# Self-Test: Reading an Antibody Interface Swap by Swap

Target, a bacterial DUF5659 domain-containing protein: MHTQPNKITFPTDNFQLACYLISEAIPLHSVDKANPRRVVFVFEESEQRKALTQKFLAYKALVEPHRFFSAQKDLKQLIYQNR

Starting binder, an antibody Fv with heavy and light chains: VH: EVQLVESGGGLIQPGGSLRLSCSASEFTLSSYAMTWVRQAPGKGLEWVSIIFDNGNTNYADSVKGRFSISRDDSRNTLYLQMNSLRAEDTAVYYCARNSRSPSSGYFNYYMDIWGQGTMVTVSS VL: QSALTQPPSASGSPGQSVTISCTGTRSDIGNFNYVSWYQQHPGKAPKLIISENSKRPSGVPARFSGSKSGNRASLTVSGLQTEDEADYYCSSFLFLLHIIVFGTGTKVTVL

Backbone model:
């Protein structure tokens, strides 16, 4: 019998953090839109994701502006898809 | 000329390890995202891995945990370390440079420069 | 399992037009915003033919054109020539997921 291990994930409803993580090449795993007033962005867990989140929370995050803007546009498009 | 040359392919038994190299000429490899793509005999193209210019990486699910992409900026060389090889990893492996769209639209990559490929055969 | 589906084959006589479709099959991860096309002759590396849905890189003949509407992209080869006999793959980069996907591939035969 062949089983895949379950993935450890990091959920967040912080839109700016999600955009930051995406702009730094942390892949989005999924988006939970079950509550349209509180969309949850889900990332696979990694040491890189943890380190970036620590920078973000410490007000030490730096972004490349075009990548961050593109992350915002793509993520908004995904959130509002089928509206 | 702008060029990519792969090397390090060969015949290996299942469970073995192999490291592929991709040498870049006439551009700075670390200024681009770089990609490995494979093609099993008679089959289509399959994305394997990408390394971004900030050093972050991603992998196809079929190779996660077994393959590792890296680069050596001083040698202008991309690597793919392949561990726990399986018969289904048998393929020609291409490295490719990702160019990005200059447009004001959504962020994008496409593969504008490809190497010639190196053959990996995993067989008992 | 491919997020992009292509017909397995297409054919035409010299001088005719051939159109290859590339259709997205996943809506839960967003739309495919940009599609690129690659030509591969037997035993050779793939070569970029179309970037950003419709842009031709320098050196690609004008008979190759691309378009996209929604989740469907198309590559058209007008004035088909014998050297156009090859495999063709569409591809997209999914920025949110940071993955590259390839279409299933289309073998074009020149009759």
């Amino acid at each position: 019998m062949h089983t895949q291990p379950n993935k450890i994930t990091f959920p967040t409803d912080n839109f700016q953090l999600a955009c930051y993580l995406i702009s730094e090449a942390i892949p989005l795993h999924s988006v939970d839109k079950a509550n349209p007033r509180r969309v949850v962005f889900v990332f696979e867990e990694s040491e890189q994701r943890k380190a970036l989140t620590q920078k973000f929370l410490a007000y030490k995050a730096l972004v490349e502006p075009h990548r961050f803007f593109s992350a915002q546009k793509d993520l908004k498009q995904l959130i509002y898809q089928n509206r | 000329e702008v060029q990519l040359v792969e090397s390090g392919g060969g015949l290996i038994q299942p469970g073995g390890s192999l490291r592929l190299s991709c040498s870049a000429s006439e551009f700075t490899l670390s200024s681009y995202a770089m990609t490995w793509v494979r093609q099993a005999p008679g089959k289509g193209l399959e994305w394997v891995s990408i390394i971004f210019d900030n050093g972050n990486t991603n992998y196809a699910d079929s190779v996660k945990g077994r393959f590792s992409i890296s680069r050596d900026d001083s040698r202008n060389t991309l690597y793919l370390q392949m561990n726990s090889l399986r018969a289904e990893d048998t393929a020609v492996y291409y490295c490719a440079r990702n160019s990005r769209s200059p447009s004001s639209g959504y962020f994008n990559y496409y593969m504008d420069i490809w190497g010639q490929g190196t053959m990996v055969t995993v067989s008992s | 399992q491919s997020a992009l589906t292509q017909p397995p084959s297409a054919s035409g006589s010299p001088g005719q037009s051939v159109t290859i479709s590339c259709t997205g099959t996943r809506s839960d991860i967003g739309n495919f915003n940009y599609v690129s096309w690659y030509q591969q002759h037997p035993g050779k590396a793939p070569k970029l033919i179309i970037s950003e849905n419709s842009k031709r890189p320098s050196g690609v003949p004008a008979r190759f054109s691309g378009s996209k509407s929604g989740n469907r992209a198309s590559l058209t080869v007008s004035g088909l020539q014998t050297e156009d006999e090859a495999d063709y793959y569409c591809s997209s980069f999914l920025f949110l997921l940071h993955i590259i996907v390839f279409g299933t591939g289309t073998k074009v035969t020149v009759l």

No lab measurement stands behind anything here: the structures and the binding outcomes alike are computed predictions. Residues are numbered sequentially along each chain.

The starting antibody is modelled against a largely helical face of the target. Heavy F52, N54, N56 and N58, in CDR-H2, sit by the target's E24, A25 and P27. Heavy Y106, F107 and Y109, in CDR-H3, reach R67, D74 and Q77. Light F95, L96 and H98, in CDR-L3, cover a greasy patch around I22, L28, A71, L75 and L78. Light N33 hydrogen-bonds to D74, and heavy K64 forms a salt bridge with E44.

Each round tests one or more swaps on the reference, meaning the best design so far. A variant replaces the reference only if it is predicted to bind better.

## Round 1: light H98M

Light H98 sits in CDR-L3. Its side chain hydrogen-bonds to the backbone of the target's I22, and it packs against A25, I26 and P27. Methionine is flexible and greasy. Good or bad for binding: light H98M?

Prediction: bad. Binding is expected to weaken, and the reference stays as it was. The model gives no trustworthy placement for M98, so there are no new contacts to read. A likely reason is that methionine cannot replace histidine's side-chain hydrogen bond.

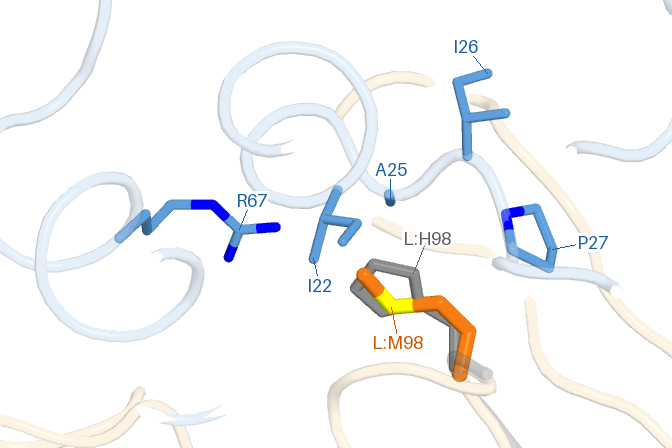
Close-up of light H98M, with the old side chain in gray, the new one in orange and target residues I22, A25, I26, P27 and R67 in blue. Throughout, dashed lines are the polar contacts of just the one model drawn; the discussion ignores those that don't recur across predictions.

## Round 2: heavy G105W, heavy F107Y and light L96P

Three swaps arrive together. Heavy G105 only grazes the target's S70 and K73. Heavy F107 packs on R67. Light L96 is buried against I22, L28, D74, L75 and L78, and its backbone pairs with that of L28. True or false: this trio would cost the binder some of its binding to the target.

Prediction: true, and the expected loss is large. The reference is kept. None of the three new residues can be placed with confidence, and the blame cannot be divided among them. Proline is one suspect, since it is smaller than leucine and has no backbone N–H to offer a hydrogen bond.

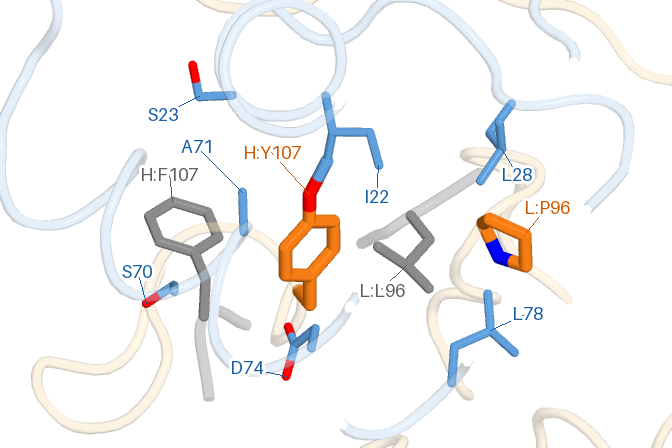
Close-up of light L96P and heavy F107Y, with target residues I22, S23, L28, S70, A71, D74 and L78.

## Round 3: heavy G105V

Heavy G105 returns, this time alone. Glycine has no side chain, and here it makes only slight contact with S70 and K73. Valine adds a small greasy group. Would swapping the reference for the G105V variant improve our hit against the target?

Prediction: no, it's a lateral change, so the reference stays. The backbone of V105 now hydrogen-bonds to the target's K73, while light L96 loses its packing on L28. One modest gain beside one modest loss may explain the level result.

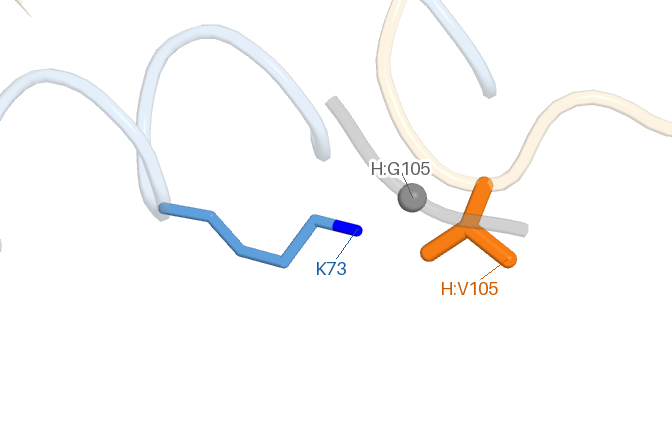
Close-up of heavy G105V beside target residue K73.

## Round 4: heavy Y109Q

Heavy Y109, late in CDR-H3, hydrogen-bonds to the target's R67 through its side chain. Glutamine is also polar and can hydrogen-bond, but it has no aromatic ring. Is the binding of the binder to the target lower or higher after Y109Q?

Prediction: lower, by a wide margin. The reference does not change. Q109 has no reliable modelled position, so its contacts cannot be compared with tyrosine's. The inference is that hydrogen-bonding ability alone is not enough here, and that the larger aromatic ring matters too.

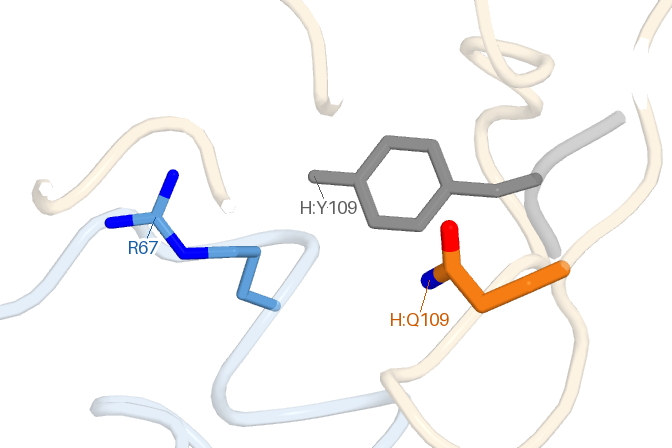
Close-up of heavy Y109Q beside target residue R67.

## Round 5: heavy G105S, light F95H and light L97Y

Another trio. Heavy G105 has its slight contact with S70 and K73. Light F95 packs on the target's I22, R67, S70 and A71. Its neighbour, light L97, makes only marginal contact with P27 and L28. True or false: these swaps together strengthen binding to the target.

Prediction: false; binding is expected to get weaker, and the reference holds. The model is unsure where S105, H95 and Y97 go. No single swap can be blamed, though F95 had the most contact to lose, and histidine is a smaller, more polar ring than phenylalanine.

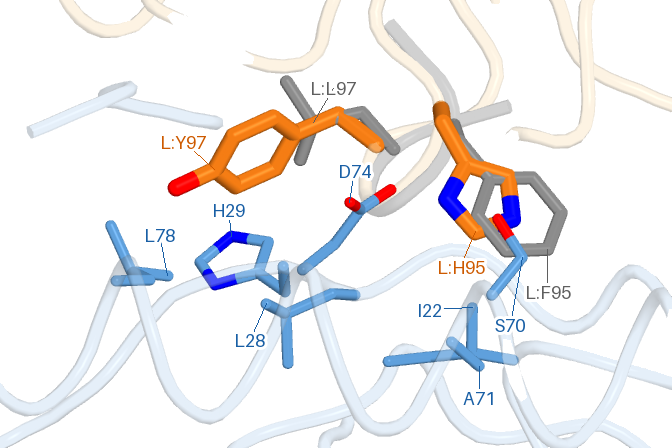
Close-up of light F95H and light L97Y, with target residues I22, L28, H29, S70, A71, D74 and L78.

## Round 6: heavy N58L

Heavy N58, at the end of CDR-H2, packs against the target's P27. Leucine is similar in size but greasy instead of polar. Does N58L make this binder a weaker binder of the target?

Prediction: no, binding is essentially unchanged, and the reference remains. L58 still rests on P27. Nearby, light H98 gives up its packing on P27 and picks up I22 instead. Since both side chains touch the same proline, the added greasiness probably buys little.

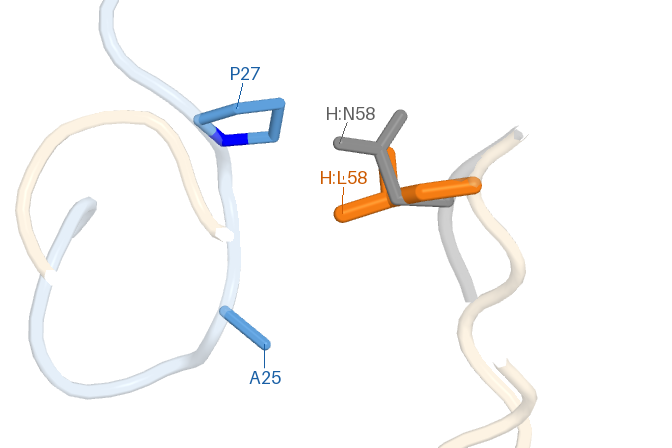
Close-up of heavy N58L, with target residues A25 and P27.

## Round 7: light F95Y

Light F95 is now tested alone. It packs on the target's I22, R67, S70 and A71. Tyrosine keeps the aromatic ring and adds one hydroxyl. Good or bad for binding: light F95Y?

Prediction: good. Binding is expected to improve, and this variant becomes the reference. Y95 keeps all four packing contacts, and its side chain gains a hydrogen bond to the backbone of R67. Elsewhere, heavy D53 forms a salt bridge with R67, while heavy R100 comes close to that same arginine, like charge near like. The simplest reading is that the hydroxyl adds a polar contact without giving up the ring.

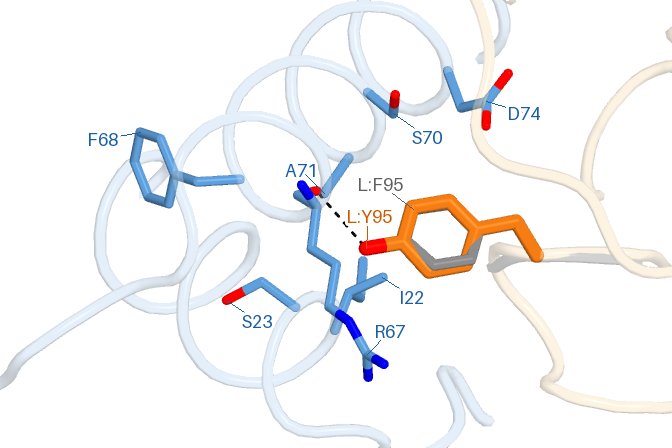
Close-up of light F95Y, with target residues I22, S23, R67, F68, S70, A71 and D74.

## Round 8: heavy Y106W, heavy F107V and light Y95K

In the new reference, heavy Y106 packs on the target's K73. Heavy F107 packs on R67, and its backbone hydrogen-bonds to S70. Light Y95 has the contacts just described. True or false: changing all three would cost the binder some of its binding to the target.

Prediction: true, with a large expected loss. The reference stands. K95 does form a salt bridge with D74, but Y95's packing disappears. W106 makes only faint contact with S70 and D74, and V107 keeps R67 but loses S70. Light L96 also lets go of D74 and L75. The swaps cannot be separated, but one new charge pair seems a poor trade for so much lost packing.

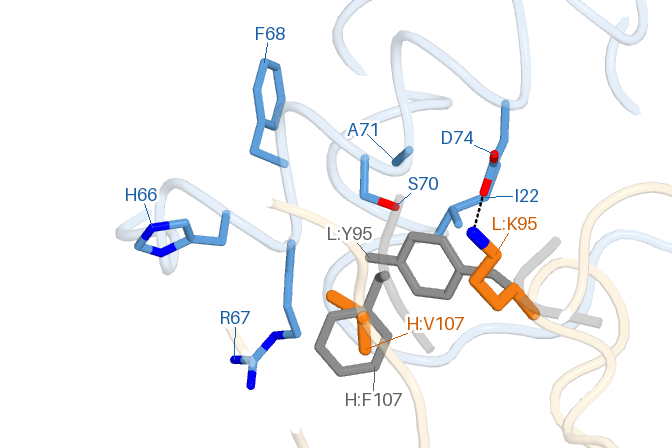
Close-up of light Y95K and heavy F107V, with target residues I22, H66, R67, F68, S70, A71 and D74.

## Round 9: light H98F

Light H98 still hydrogen-bonds to the backbone of I22 and packs on I22, A25 and P27. Phenylalanine is larger and greasy. Would swapping the reference for the H98F variant improve our hit against the target?

Prediction: no, a serious setback, and the reference is retained. F98 packs on I22, A25, I26 and P27, more than histidine did, but the whole binder shifts. Heavy N54 gains a hydrogen bond to E24 and light Y95 gains packing on D74, while contacts to K73, S70 and D74 from heavy Y106, heavy F107 and light N33 are lost. Losing histidine's polar contact may contribute, but the contact changes do not fully explain so large a drop.

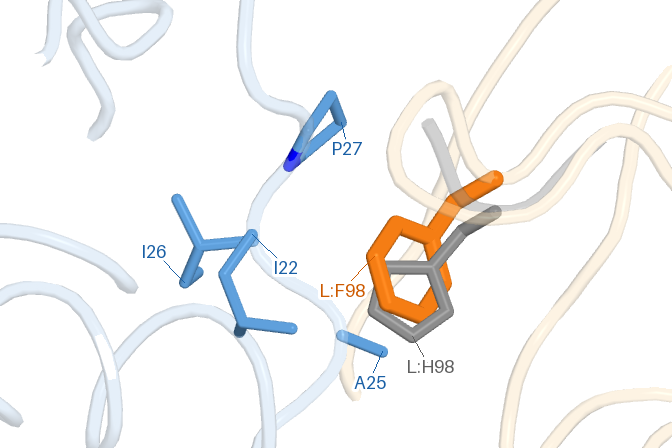
Close-up of light H98F, with target residues I22, A25, I26 and P27.

## Round 10: heavy T57K

Heavy T57 lies in CDR-H2 but has no steady contact with the target in the reference. Lysine is longer and positively charged. Is the binding of the binder to the target lower or higher after T57K?

Prediction: neither; it is essentially the same, and the reference is unchanged. K57 finds no steady partner either. A side chain that touches nothing before or after would be expected to matter little.

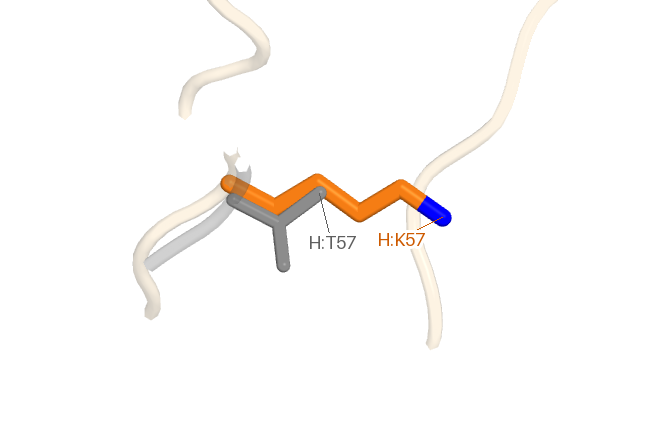
Close-up of heavy T57K, where no target residue is near enough to be drawn.

## Round 11: heavy F107R

Heavy F107 packs on the target's R67, with its backbone hydrogen-bonded to S70. Arginine exchanges the greasy ring for a long, positively charged chain. True or false: F107R strengthens binding to the target.

Prediction: false; binding is expected to get much weaker, and the reference is kept. R107 does form a salt bridge with D74, and the shifted pose adds others, including heavy D61 with K7. But F107's own contacts go, as do light N33's hydrogen bond to D74 and light Y95's to the backbone of R67. Perhaps the new charge pairs do not repay those losses, though the contacts alone leave this unsettled.

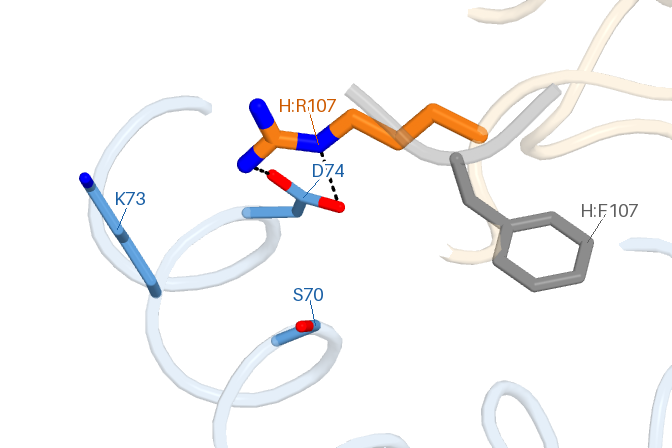
Close-up of heavy F107R, with the old binder laid onto the new pose and target residues S70, K73 and D74.

## Round 12: light L96Y

Light L96 packs on I22, L28, D74, L75 and L78, and its backbone pairs with that of L28. Tyrosine brings a bigger ring and a hydroxyl. Does L96Y make this binder a weaker binder of the target?

Prediction: yes, far weaker. The reference does not move. The model cannot settle Y96 into a dependable position. A plausible cause is the polar hydroxyl, which suits a mostly greasy pocket poorly.

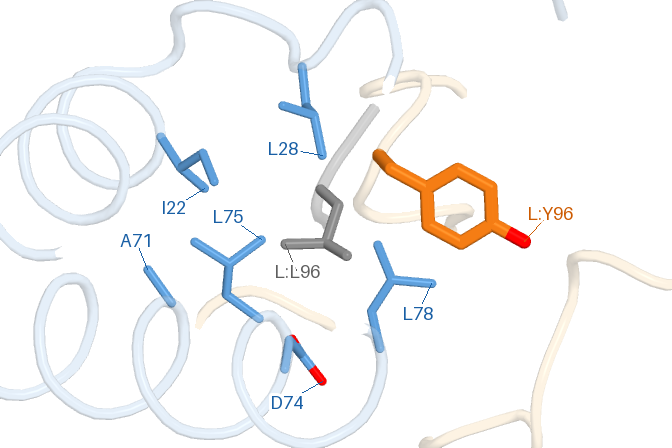
Close-up of light L96Y, with the variant laid onto the earlier design's pose and target residues I22, L28, A71, D74, L75 and L78.

## Round 13: heavy F107R, light L96F and light H98F

Two swaps seen before, F107R and H98F, now join a new one, L96F. The old residues are as described: heavy F107 on R67 and S70, light L96 in its greasy pocket, light H98 at I22, A25 and P27. Good or bad for binding: all three at once?

Prediction: good. Binding is expected to improve, and the triple variant becomes the reference. R107 packs on D74 and forms a salt bridge with it. F96 keeps every contact L96 had, including the backbone pairing with L28. F98 packs on I22, A25, I26 and P27. The pose shifts again, and heavy T57's backbone now hydrogen-bonds to Q48. F107R and H98F were each predicted to be much worse alone, so the benefit seems to depend on the combination. L96F has not been tested by itself, so its share is unknown.

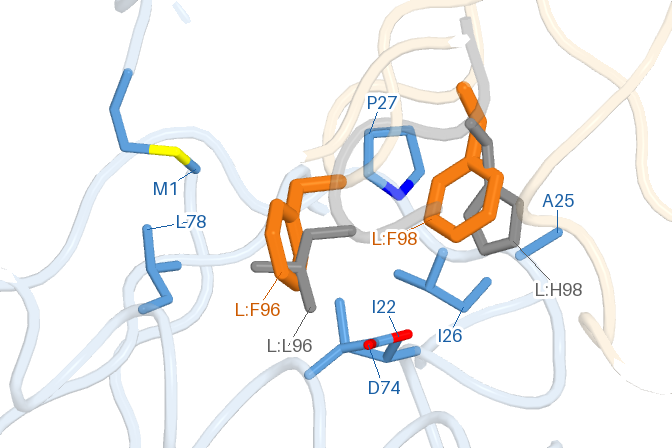
Close-up of light L96F and light H98F, with target residues M1, I22, A25, I26, P27, D74 and L78.

## Round 14: heavy N56I

In this pose, heavy N56 hydrogen-bonds through its side chain to the backbone of the target's E24 and packs on Q48. Isoleucine is greasy and cannot make that hydrogen bond. True or false: N56I would cost the binder some of its binding to the target.

Prediction: false; it is expected to gain binding, and it becomes the reference. I56 packs on A25, I26 and Q48, while light F98 loses its contact with P27. Greasy packing against A25 and I26 probably outweighs the lost hydrogen bond.

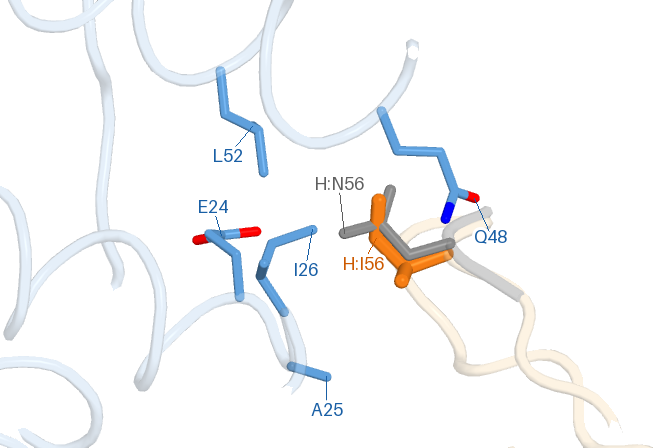
Close-up of heavy N56I, with target residues E24, A25, I26, Q48 and L52.

## Round 15: heavy Y106D

Heavy Y106 now hydrogen-bonds to the target's E64 and packs on H66 and R67. Aspartate is small and negatively charged. Would swapping the reference for the Y106D variant improve our hit against the target?

Prediction: no, it's a lateral change, and the reference stays. D106 packs on R67 and forms a salt bridge with it, but the contacts with E64 and H66 are gone. An opposite charge facing arginine may roughly make up for the lost ring.

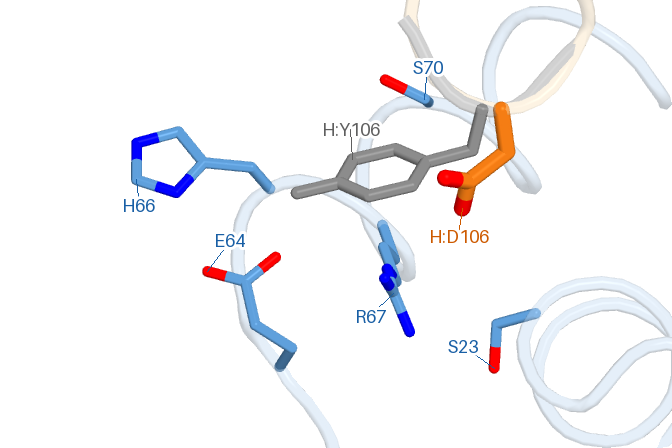
Close-up of heavy Y106D, with target residues S23, E64, H66, R67 and S70.

## Round 16: heavy D53S

Heavy D53, in CDR-H2, is only lightly in touch with the target's R67 in this pose. Serine is smaller and uncharged. Is the binding of the binder to the target lower or higher after D53S?

Prediction: neither; it is essentially the same, so the reference is not replaced. S53 has no steady contact, while heavy R107 gains a hydrogen bond to Q77. So weak a contact probably had little to lose.

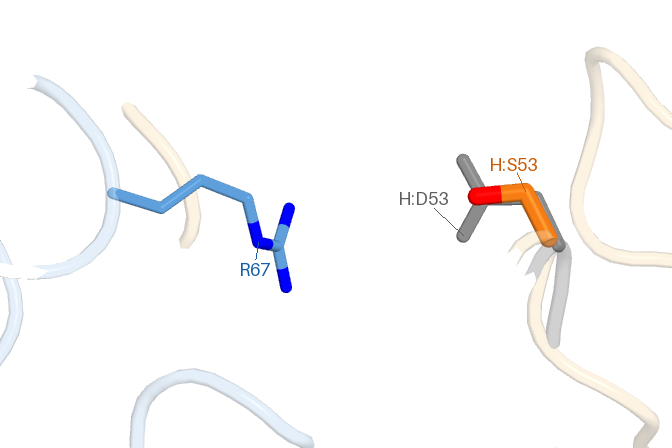
Close-up of heavy D53S beside target residue R67.

## The final design

The best design is the one from round 14. It carries heavy N56I and F107R with light F95Y, L96F and H98F, and is predicted to bind far better than the starting antibody.

Final binder, heavy and light chains: VH: EVQLVESGGGLIQPGGSLRLSCSASEFTLSSYAMTWVRQAPGKGLEWVSIIFDNGITNYADSVKGRFSISRDDSRNTLYLQMNSLRAEDTAVYYCARNSRSPSSGYRNYYMDIWGQGTMVTVSS VL: QSALTQPPSASGSPGQSVTISCTGTRSDIGNFNYVSWYQQHPGKAPKLIISENSKRPSGVPARFSGSKSGNRASLTVSGLQTEDEADYYCSSFLYFLFIIVFGTGTKVTVL

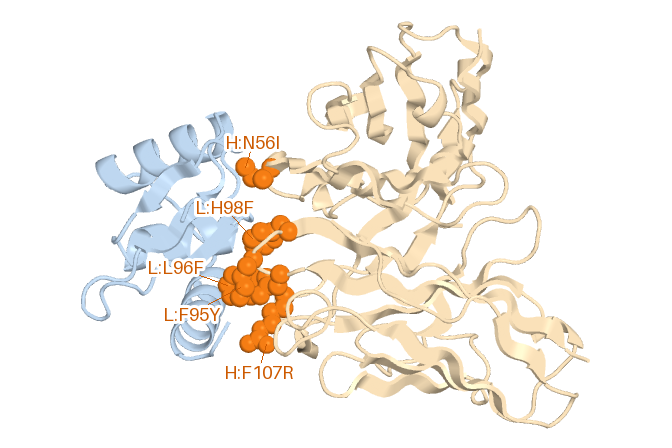
The whole final complex, with the target in pale blue, the binder in pale orange and the side chains that differ from the start as orange spheres.

## What this target wants from a binder

The predictions favor a greasy, aromatic light-chain CDR3. Position 95 wants a ring with a hydroxyl: tyrosine beat phenylalanine in a clean test, while histidine and lysine appeared only in losing groups. Position 96 wants a purely greasy side chain against I22, L28 and L78. Leucine and phenylalanine both fit there, tyrosine did not, and proline fell within a losing trio. At position 98, phenylalanine is favored only alongside heavy R107 and light F96; in the earlier settings, histidine was better than methionine or phenylalanine.

On the heavy chain, position 56 favors greasy isoleucine against A25 and I26. Arginine at 107 can pair with the acidic D74, but it helped only in that same combination. Tyrosine at 109 is worth keeping, since glutamine was predicted to be much worse. Positions 53, 57, 58 and 106 tolerated the single swaps tried, as did 105 with valine, so they offer freedom more than gain.

What to avoid is giving up packing for a lone charge pair, or putting a polar group into the greasy pocket at light 96. Swaps that shift the pose are best judged together, because their predicted value can reverse with their neighbours.